Target, the glutaredoxin-like protein NrdH from Bacilli: MVTVFSKNNCMQCNMVKKWLADKAVQFKEINIDDEPQYIEQIKAMGFMAAPIIVKDEVSFSGFRPAELAKLV

Starting antibody Fv: VH: EVQLVESGGGLIQPGGSLRLSCSASEFTISDYEMTWVRQAPGKGLEWVSIIFKSGVTRYADSVKGRFSISRDDSRNTLYLQMNSLRAEDTAVYYCARVQFSYIGGRLSRFLDIWGQGTMVTVSS VL: QSALTQPPSASGSPGQSVTISCTGTRSDIGFIEDVSWYQQHPGKAPKLIISEVSKRASGVPARFSGSKSGNRASLTVSGLQTEDEADYYCSSVNAVKQEIVFGTGTKVTVL

Predicted starting complex, target first:
């Protein structure tokens, strides 16, 4: 299961979600504006900004097609 | 009177090692993200490394694999272990406290407390 | 090479205004949502003057103001005084690399 941590007014977040949808990759979105309790989890993982993409033990940030392709 | 005081700088030959210390007063370093920033003589500020509250660390590409950030909570002290030093590592090294806020959908980080710096010179 | 671009210098006479820009590359532009500004006098450590785009740090005079429009952040020093002669750096986060980044720095001279 792919998890995307996102926020409002985030162009790279929208690009990630569109990319995953276009490839028919199922994902769970956690929007930190709607669920701010997840901000501490983002900090604990060592990330400073959204989007953050997590699958199993793999995590990265930003719209990175080379990394996203590995999730397919 | 929240303060940060760096120490441990000095003159070292290329390939050498040095450990910098940053002592905090009037706050607990494990409650914050802490960072190192350096400045080569006559040059601008360059971010070096950060340690998060969780203990996760991140490094600039220029120092990755050679430098190690850590902290000792019992001494309330931040460290930067610098190995395989190069001439381009010559700089004043500052430690700083990182503040975080989330306001209006914006994640903000800023360095609200800086130490006075400690000079590292790497020269043969 | 993750630096925000600032003009290398700016100058003004006492009482005038100086504005310093801070811009990223296209890959960094969508991440200039937050900016902070630091003042550094010669031989001294940097000091936070503006955080959260426009919030003055404690004890910073009202003549310092910050703003952001799109991919450009700006620091304005109005009513320029001789003690404002210093280097100024912006800072933000590179969201892709998850790194703190600084601007190239601007030397402000009071004429």
């Amino acid at each position: 299961m792919v998890t995307v941590f996102s926020k409002n007014n985030c162009m790279q977040c929208n690009m990630v979600k569109k990319w995953l949808a276009d490839k028919a990759v199922q994902f769970k979105e956690i929007n930190i504006d709607d669920e701010p309790q997840y901000i501490e989890q983002i900090k604990a993982m060592g990330f400073m900004a959204a989007p953050i993409i997590v699958k199993d033990e793999v995590s990265f940030s930003g719209f990175r097609p080379a990394e996203l392709a590995k999730l397919v | 009177e929240v303060q940060l005081v760096e120490s441990g700088g000095g003159l070292i030959q290329p390939g050498g090692s040095l450990r910098l210390s940053c002592s905090a007063s009037e706050f607990t370093i494990s409650d914050y993200e802490m960072t190192w920033v350096r400045q080569a003589p006559g040059k601008g500020l360059e971010w070096v490394s950060i340690i998060f509250k969780s203990g996760v660390t991140r490094y600039a590409d220029s120092v990755k694999g050679r430098f190690s950030i850590s902290r000792d909570d019992s001494r309330n002290t931040l460290y930067l272990q610098m190995n395989s030093l190069r001439a381009e590592d010559t700089a004043v090294y500052y430690c700083a406290r990182v503040q975080f806020s989330y306001i209006g959908g914006r994640l903000s980080r800023f360095l609200d407390i800086w130490g006075q710096g400690t000079m590292v010179t790497v020269s043969s | 090479q993750s630096a925000l671009t600032q003009p290398p210098s700016a100058s003004g006479s006492p009482g005038q205004s100086v504005t310093i820009s801070c811009t990223g590359t296209r890959s960094d532009i969508g991440f200039i949502e937050d900016v902070s500004w630091y003042q550094q006098h010669p031989g001294k450590a940097p000091k936070l003057i503006i955080s959260e785009v426009s919030k003055r740090a404690s004890g910073v005079p009202a003549r310092f103001s910050g703003s952001k429009s799109g991919n450009r952040a700006s620091l304005t020093v109005s009513g320029l005084q001789t003690e404002d002669e210093a280097d100024y750096y912006c800072s933000s986060v590179n969201a892709v690399k998850q790194e703190i980044v600084f601007g190239t720095g601007t030397k402000v001279t009071v004429l």

The site centred on target residues 43–50, including M48, flanked by K7, Q12, I32 and I39 and by residues 61–64. Binder residues are marked HC (heavy chain) or LC (light chain) and numbered sequentially along each chain; unmarked residues belong to the target. All structures and binding effects described here were computed, not measured. Each mutant was compared with the parent sequence, the best design up to that point.

In the HC S54M + LC E99I mutant, the replacements removed a CDR-H2 serine hydrogen-bonded to the A44 backbone and a glutamate that grazed M48. They likely made the antibody a much looser binder. No reliable pose emerged, but methionine could not have supplied the serine's hydroxyl bond.

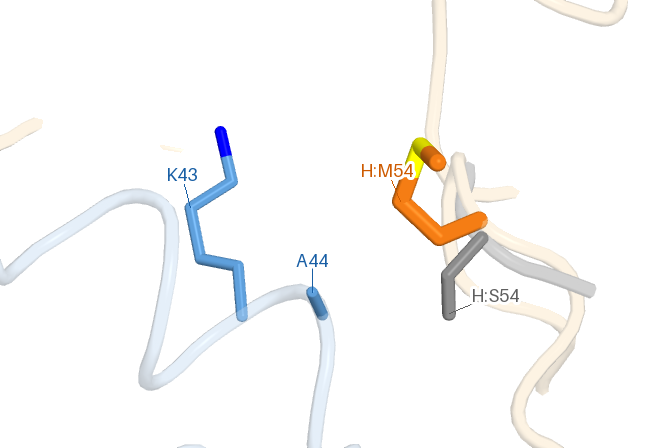
HC S54M near target K43 and A44, overlaid on the parent pose, with the old side chain gray, the new one orange and target residues blue. In every panel, a dashed line is a polar contact in that particular model; the text goes by what most predictions agree on, which may be fewer bonds.

HC F52H + HC S54G + HC G105A changed that serine, a ring resting on G46 and M48, and a glycine at the edge of K7 and D33. Predicted binding weakened greatly. The pose was uncertain; a more polar ring and a missing hydroxyl may have loosened CDR-H2.

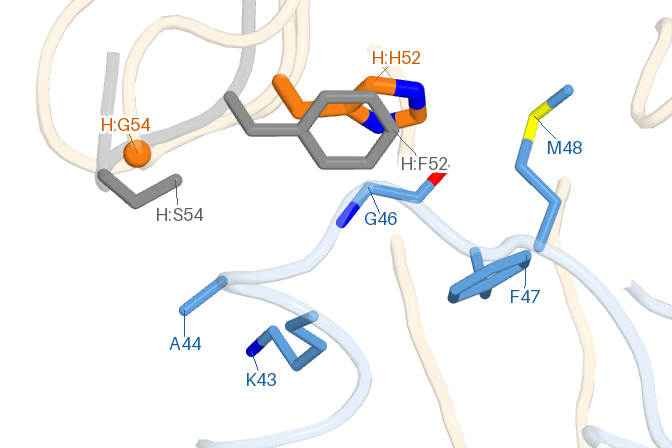
HC F52H + HC S54G with target K43, A44 and G46–M48.

HC F100L + HC Y102L + HC L107H altered CDR-H3, where HC F100 met I39 and K43, HC Y102 met I32 and I39 and hydrogen-bonded to D33, and HC L107 met I32. Modelled binding got much worse. No dependable pose resulted, though reduced nonpolar coverage of the isoleucines was a plausible cause.

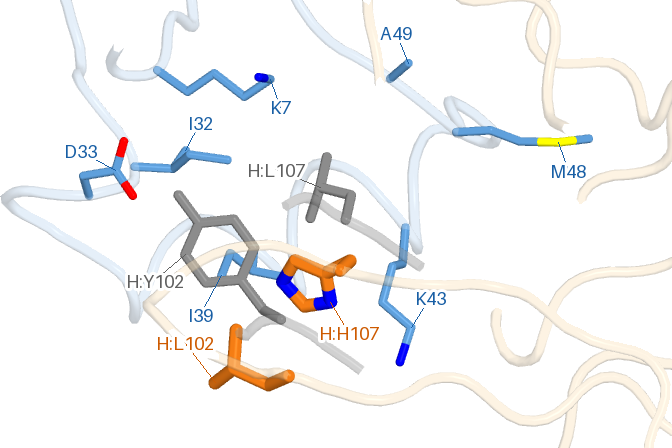
HC L107H + HC Y102L overlaid on the parent pose near target I32, D33 and I39.

LC E33F + LC V96I + LC I100W replaced the salt-bridge partner of K7, a valine lying against R64 with its backbone bonded to S61, and an isoleucine brushing M48. The interface was predicted to bind far worse. Its geometry was unresolved, but lost charge pairing or added bulk could have contributed.

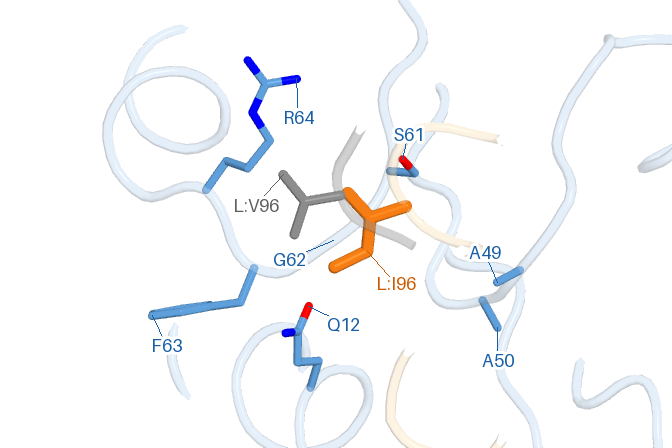
LC V96I overlaid on the parent pose near target S61–R64.

HC R58Y + HC G105K + LC I100F exchanged an arginine hydrogen-bonded to the G46 backbone, the glycine near K7, and the isoleucine near M48. Predicted affinity was reduced. The complex could not be placed reliably; tyrosine may have been a poor substitute for arginine as a donor to the backbone.

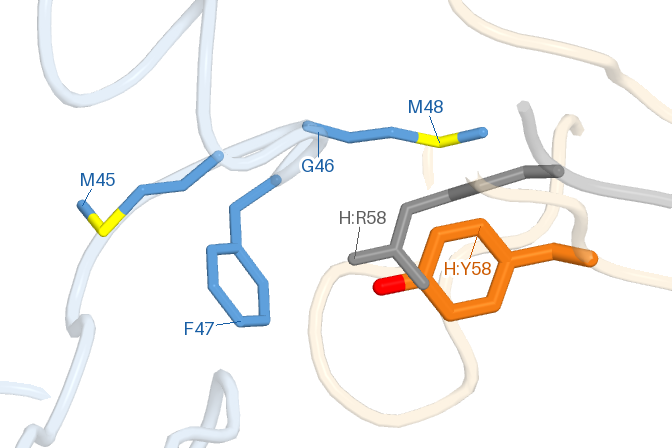
HC R58Y with target M45–M48.

LC V96D + LC I100F changed the CDR-L3 residues beside R64 and M48. As far as computed binding went, the pair was detrimental. No trustworthy pose showed whether aspartate reached R64, and the phenylalanine, shared with the preceding mutant, could also have been responsible.

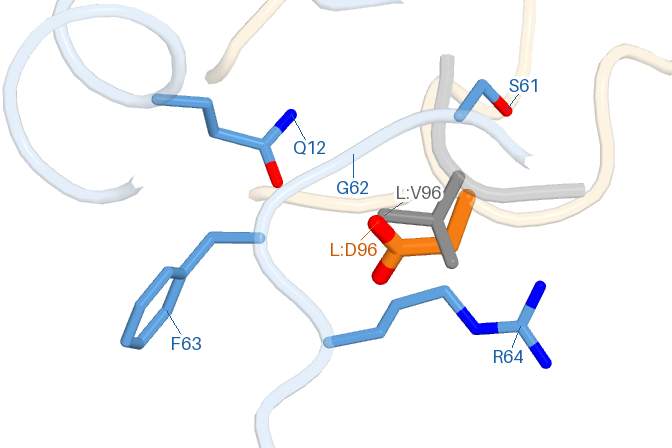
LC V96D with target S61–R64.

HC V56R + HC R58F replaced the valine against G46 and the arginine bonded to its backbone. The mutant was likely a much looser binder. Its pose was undetermined, but a compact side chain with a neighbouring hydrogen-bond donor probably suited this exposed backbone better.

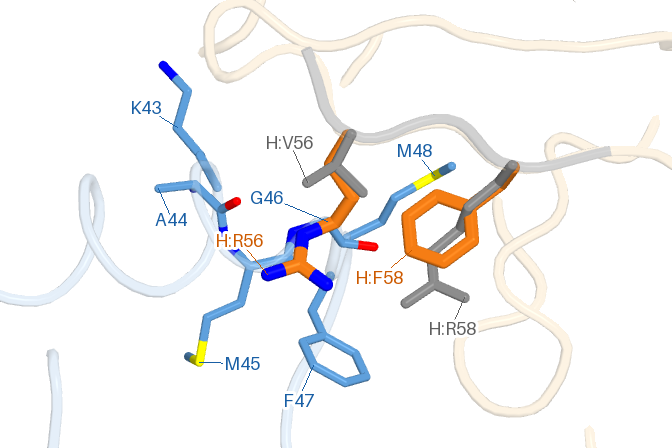
HC V56R + HC R58F overlaid on the parent pose near target M45–M48.

HC I103D + LC F31Q + LC A95S changed hydrophobic residues lacking stable target contacts and, at LC 95, an alanine whose backbone bonded to S61. Predicted binding strengthened greatly, and this mutant became the parent sequence. LC Q31 hydrogen-bonded to the N9 backbone, and LC S95 bonded to Q12 while retaining S61. HC D103 still made no lasting contact. HC L107 gained I39, while HC Y102 stopped packing against I32 and D33. The added polar bonds probably helped, although no replacement was tested alone.

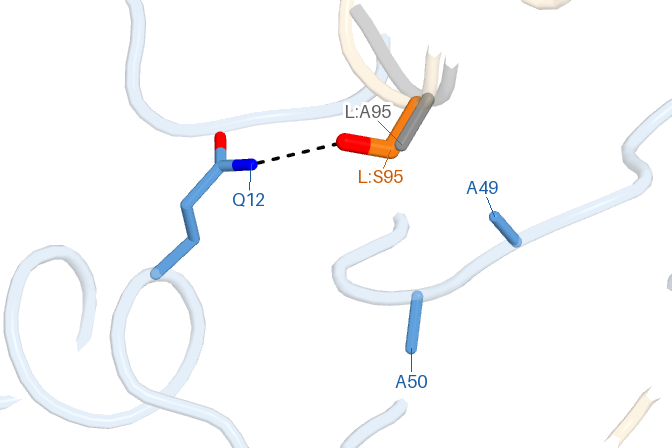
LC A95S with target Q12, A49 and A50.

HC R58F + HC Y102H + HC L107S removed side chains that bonded to the G46 backbone, bonded to D33, and lay against K7, I32 and I39, respectively. Modelled binding got far worse. HC F58 covered G46–M48, HC H102 met P36 and HC S107 bonded to D33, but HC S54 lost A44. The new contacts apparently did not compensate for lost backbone bonds and isoleucine packing.

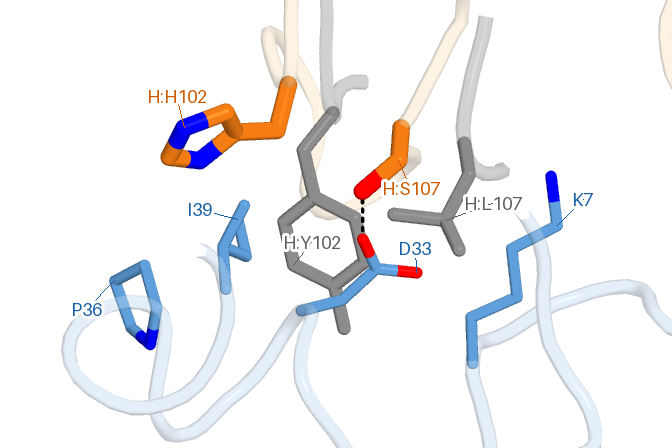
HC L107S + HC Y102H near target K7, D33, P36 and I39, with the parent overlaid on the new pose.

HC F52M + LC V96I altered the ring over G46 and M48 and the valine beside R64. The interface was expected to bind much worse. No pose was convincing; a flexible methionine may have covered the glycine less well than a flat ring.

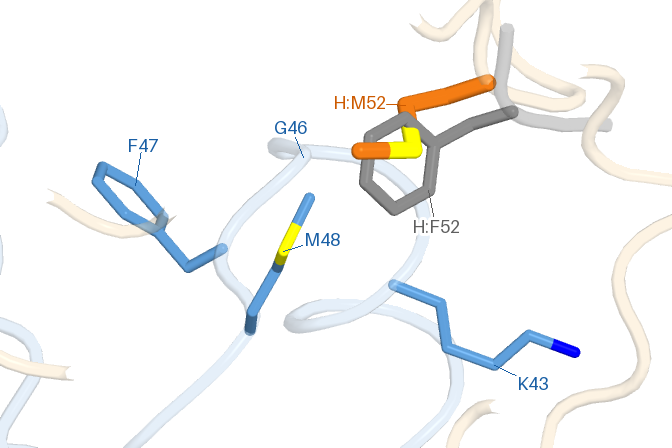
HC F52M with target K43 and G46–M48.

HC V56F + LC Q98W replaced the valine against M45 and G46 and a glutamine that touched F47 and hydrogen-bonded to S61 and the M48 and A49 backbone. Computed affinity was sharply reduced. The binding mode was unclear, but the large rings may have crowded the interface.

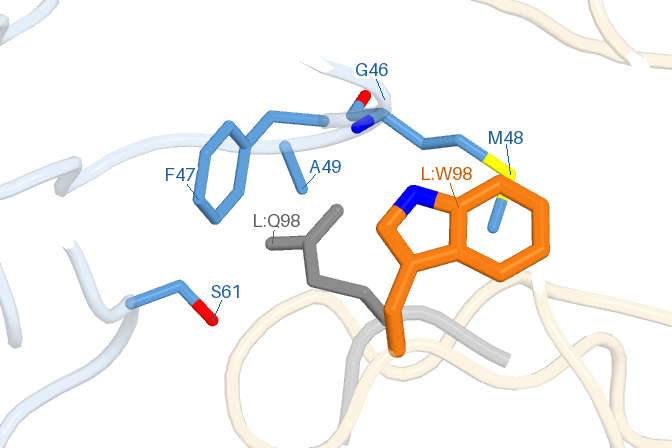
LC Q98W overlaid on the parent pose near target F47–A49 and S61.

HC F52W + HC S54L + HC R106F changed the ring on G46 and M48, the serine bonded to A44, and an arginine skimming K7. The combination was strongly detrimental to predicted binding. No reliable pose was obtained; CDR-H2 may have lacked room for larger residues, and leucine offered no hydroxyl.

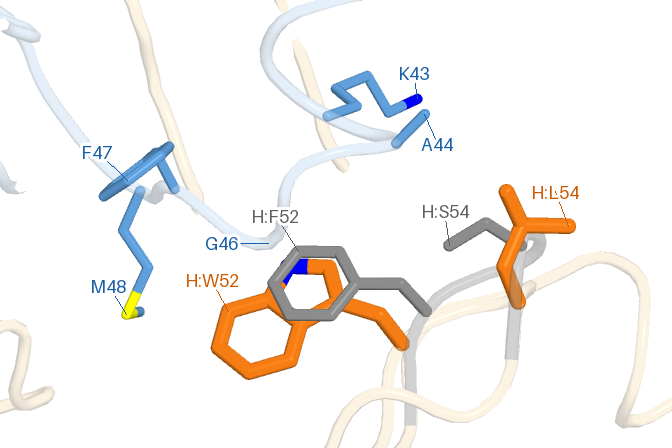
HC F52W + HC S54L with target K43, A44 and G46–M48.

HC F100M + HC R109L + LC Q98L replaced the ring against I39 and K43, an arginine bonded to the M48 backbone, and the glutamine linking M48, A49 and S61. This likely made a far looser binder. HC M100 met K43 and M48, HC L109 met M48, and LC L98 kept only F47. HC E33 gained a salt bridge to K43, but the leucines could not hydrogen-bond through their side chains, which possibly left polar target groups unsatisfied.

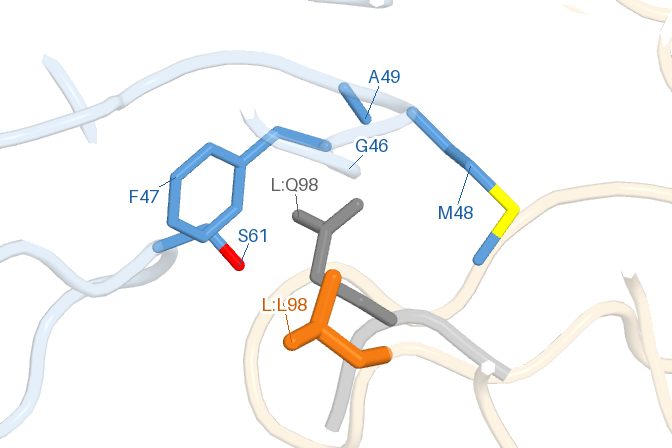
LC Q98L with target F47–A49 and S61.

HC R58Y + LC E33W + LC S95M removed side chains bonded to the G46 backbone, K7 and Q12, respectively. Predicted binding weakened markedly. The pose was uncertain, but bulky, less polar residues probably could not reproduce those interactions.

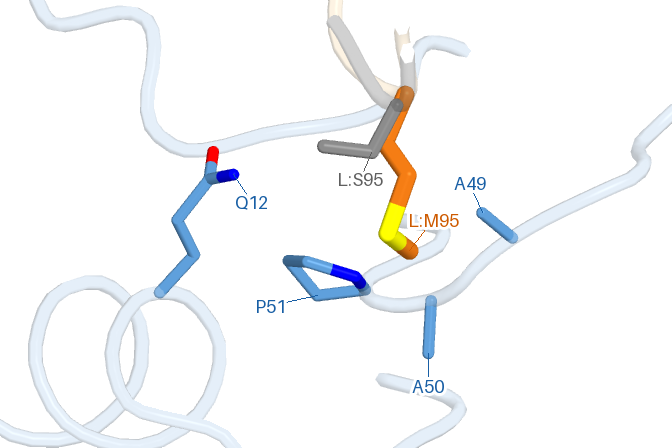
LC S95M overlaid on the parent pose near target Q12 and A49–P51.

HC F100P + LC S95D changed the ring on I39 and K43 and the serine bonded to Q12. Computed binding got much worse. HC P100 only grazed K43, and LC D95 kept its backbone bond to S61 but lost Q12. HC S54 and HC V56 also lost A44 and G46, suggesting that the disturbance spread to CDR-H2.

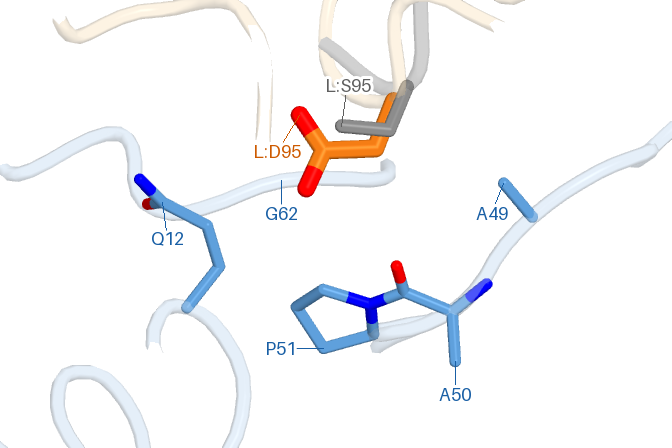
LC S95D with target Q12 and A49–P51.

HC R109P + LC Q98E replaced the arginine and glutamine that both hydrogen-bonded to the M48 backbone, the latter also to A49 and S61. The interface was predicted to bind better, and this mutant became the parent sequence. LC E98 retained F47, bonded to the S61 backbone and formed a salt bridge with R64; HC P109 had only marginal contact with M48. HC E33 paired with K43 and HC F52 gained K43 and F47, while HC Y102 lost D33 and I39. Because the HC E33 and HC F52 gains had also accompanied HC F100M + HC R109L + LC Q98L, the R64 bridge was the likelier benefit, although it was not isolated.

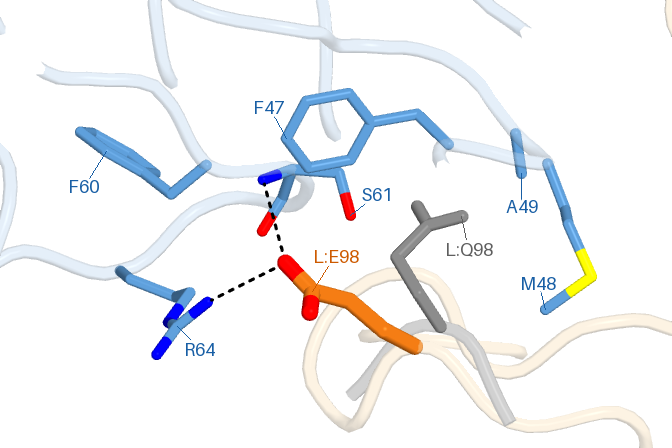
LC Q98E with target F47–A49, S61 and R64.

HC V56P + HC F100G changed the valine on M45 and G46 and the ring now against K43 and M48. Predicted affinity was greatly reduced. HC P56 touched A44 and G46, HC G100 made no persistent contact, and HC S54 and HC R58 lost backbone bonds to A44 and M45. Lost ring packing and a distorted CDR-H2 were plausible causes.

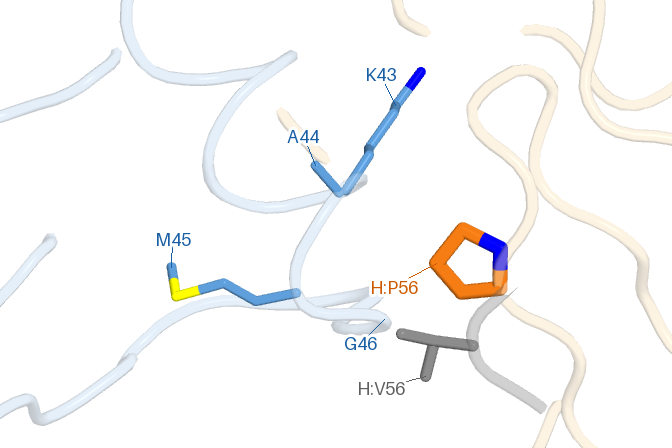
HC V56P with target K43–G46.

HC S54T + HC F100G + LC D34V replaced the serine bonded to A44, the same ring, and an aspartate now paired with K7. The set was highly detrimental to modelled binding. HC T54 touched A44 without hydrogen-bonding, HC G100 again lacked stable contacts, and LC V34 only brushed K7. HC V56 also lost M45 and G46. Several of these losses probably contributed.

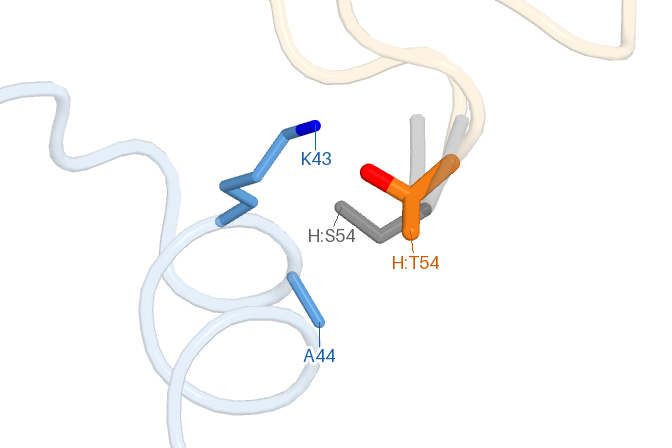
HC S54T with target K43 and A44.

The best design carried HC I103D + HC R109P + LC F31Q + LC A95S + LC Q98E and was predicted to bind far better than the starting antibody, with a confidently modelled interface.

Final sequence: VH: EVQLVESGGGLIQPGGSLRLSCSASEFTISDYEMTWVRQAPGKGLEWVSIIFKSGVTRYADSVKGRFSISRDDSRNTLYLQMNSLRAEDTAVYYCARVQFSYDGGRLSPFLDIWGQGTMVTVSS VL: QSALTQPPSASGSPGQSVTISCTGTRSDIGQIEDVSWYQQHPGKAPKLIISEVSKRASGVPARFSGSKSGNRASLTVSGLQTEDEADYYCSSVNSVKEEIVFGTGTKVTVL

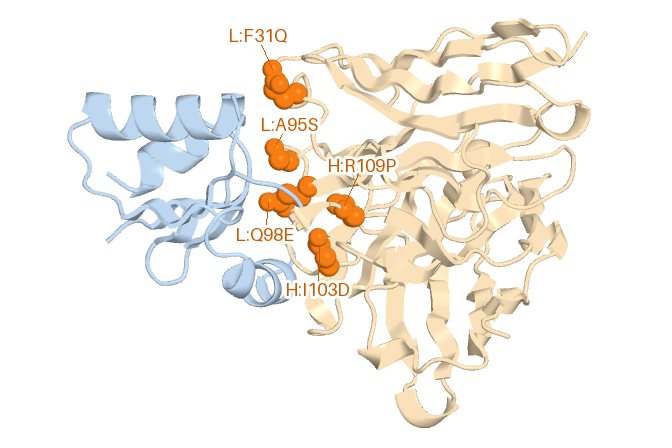
The final complex, with the target pale blue, the binder pale orange and side chains differing from the start as orange spheres.

Overall, the predictions favored nonpolar coverage of the surface around M48 by phenylalanine at HC 52 and HC 100, leucine at HC 107 and valine at HC 56. The A44–G46 backbone was best served by serine at HC 54 and arginine at HC 58. Acidic side chains at HC 33, LC 34 and LC 98 complemented K43, K7 and R64. Serine at LC 95 suited Q12, and the favored designs had valine at LC 96 beside R64 and glutamine at LC 31 near N9 and M11. The predictions disfavored enlarging the CDR-H2 or CDR-L3 contact residues, removing the HC 100 ring, and trading polar bonding partners for hydrophobic side chains. Since replacements were always combined, these preferences for individual positions remained inferences.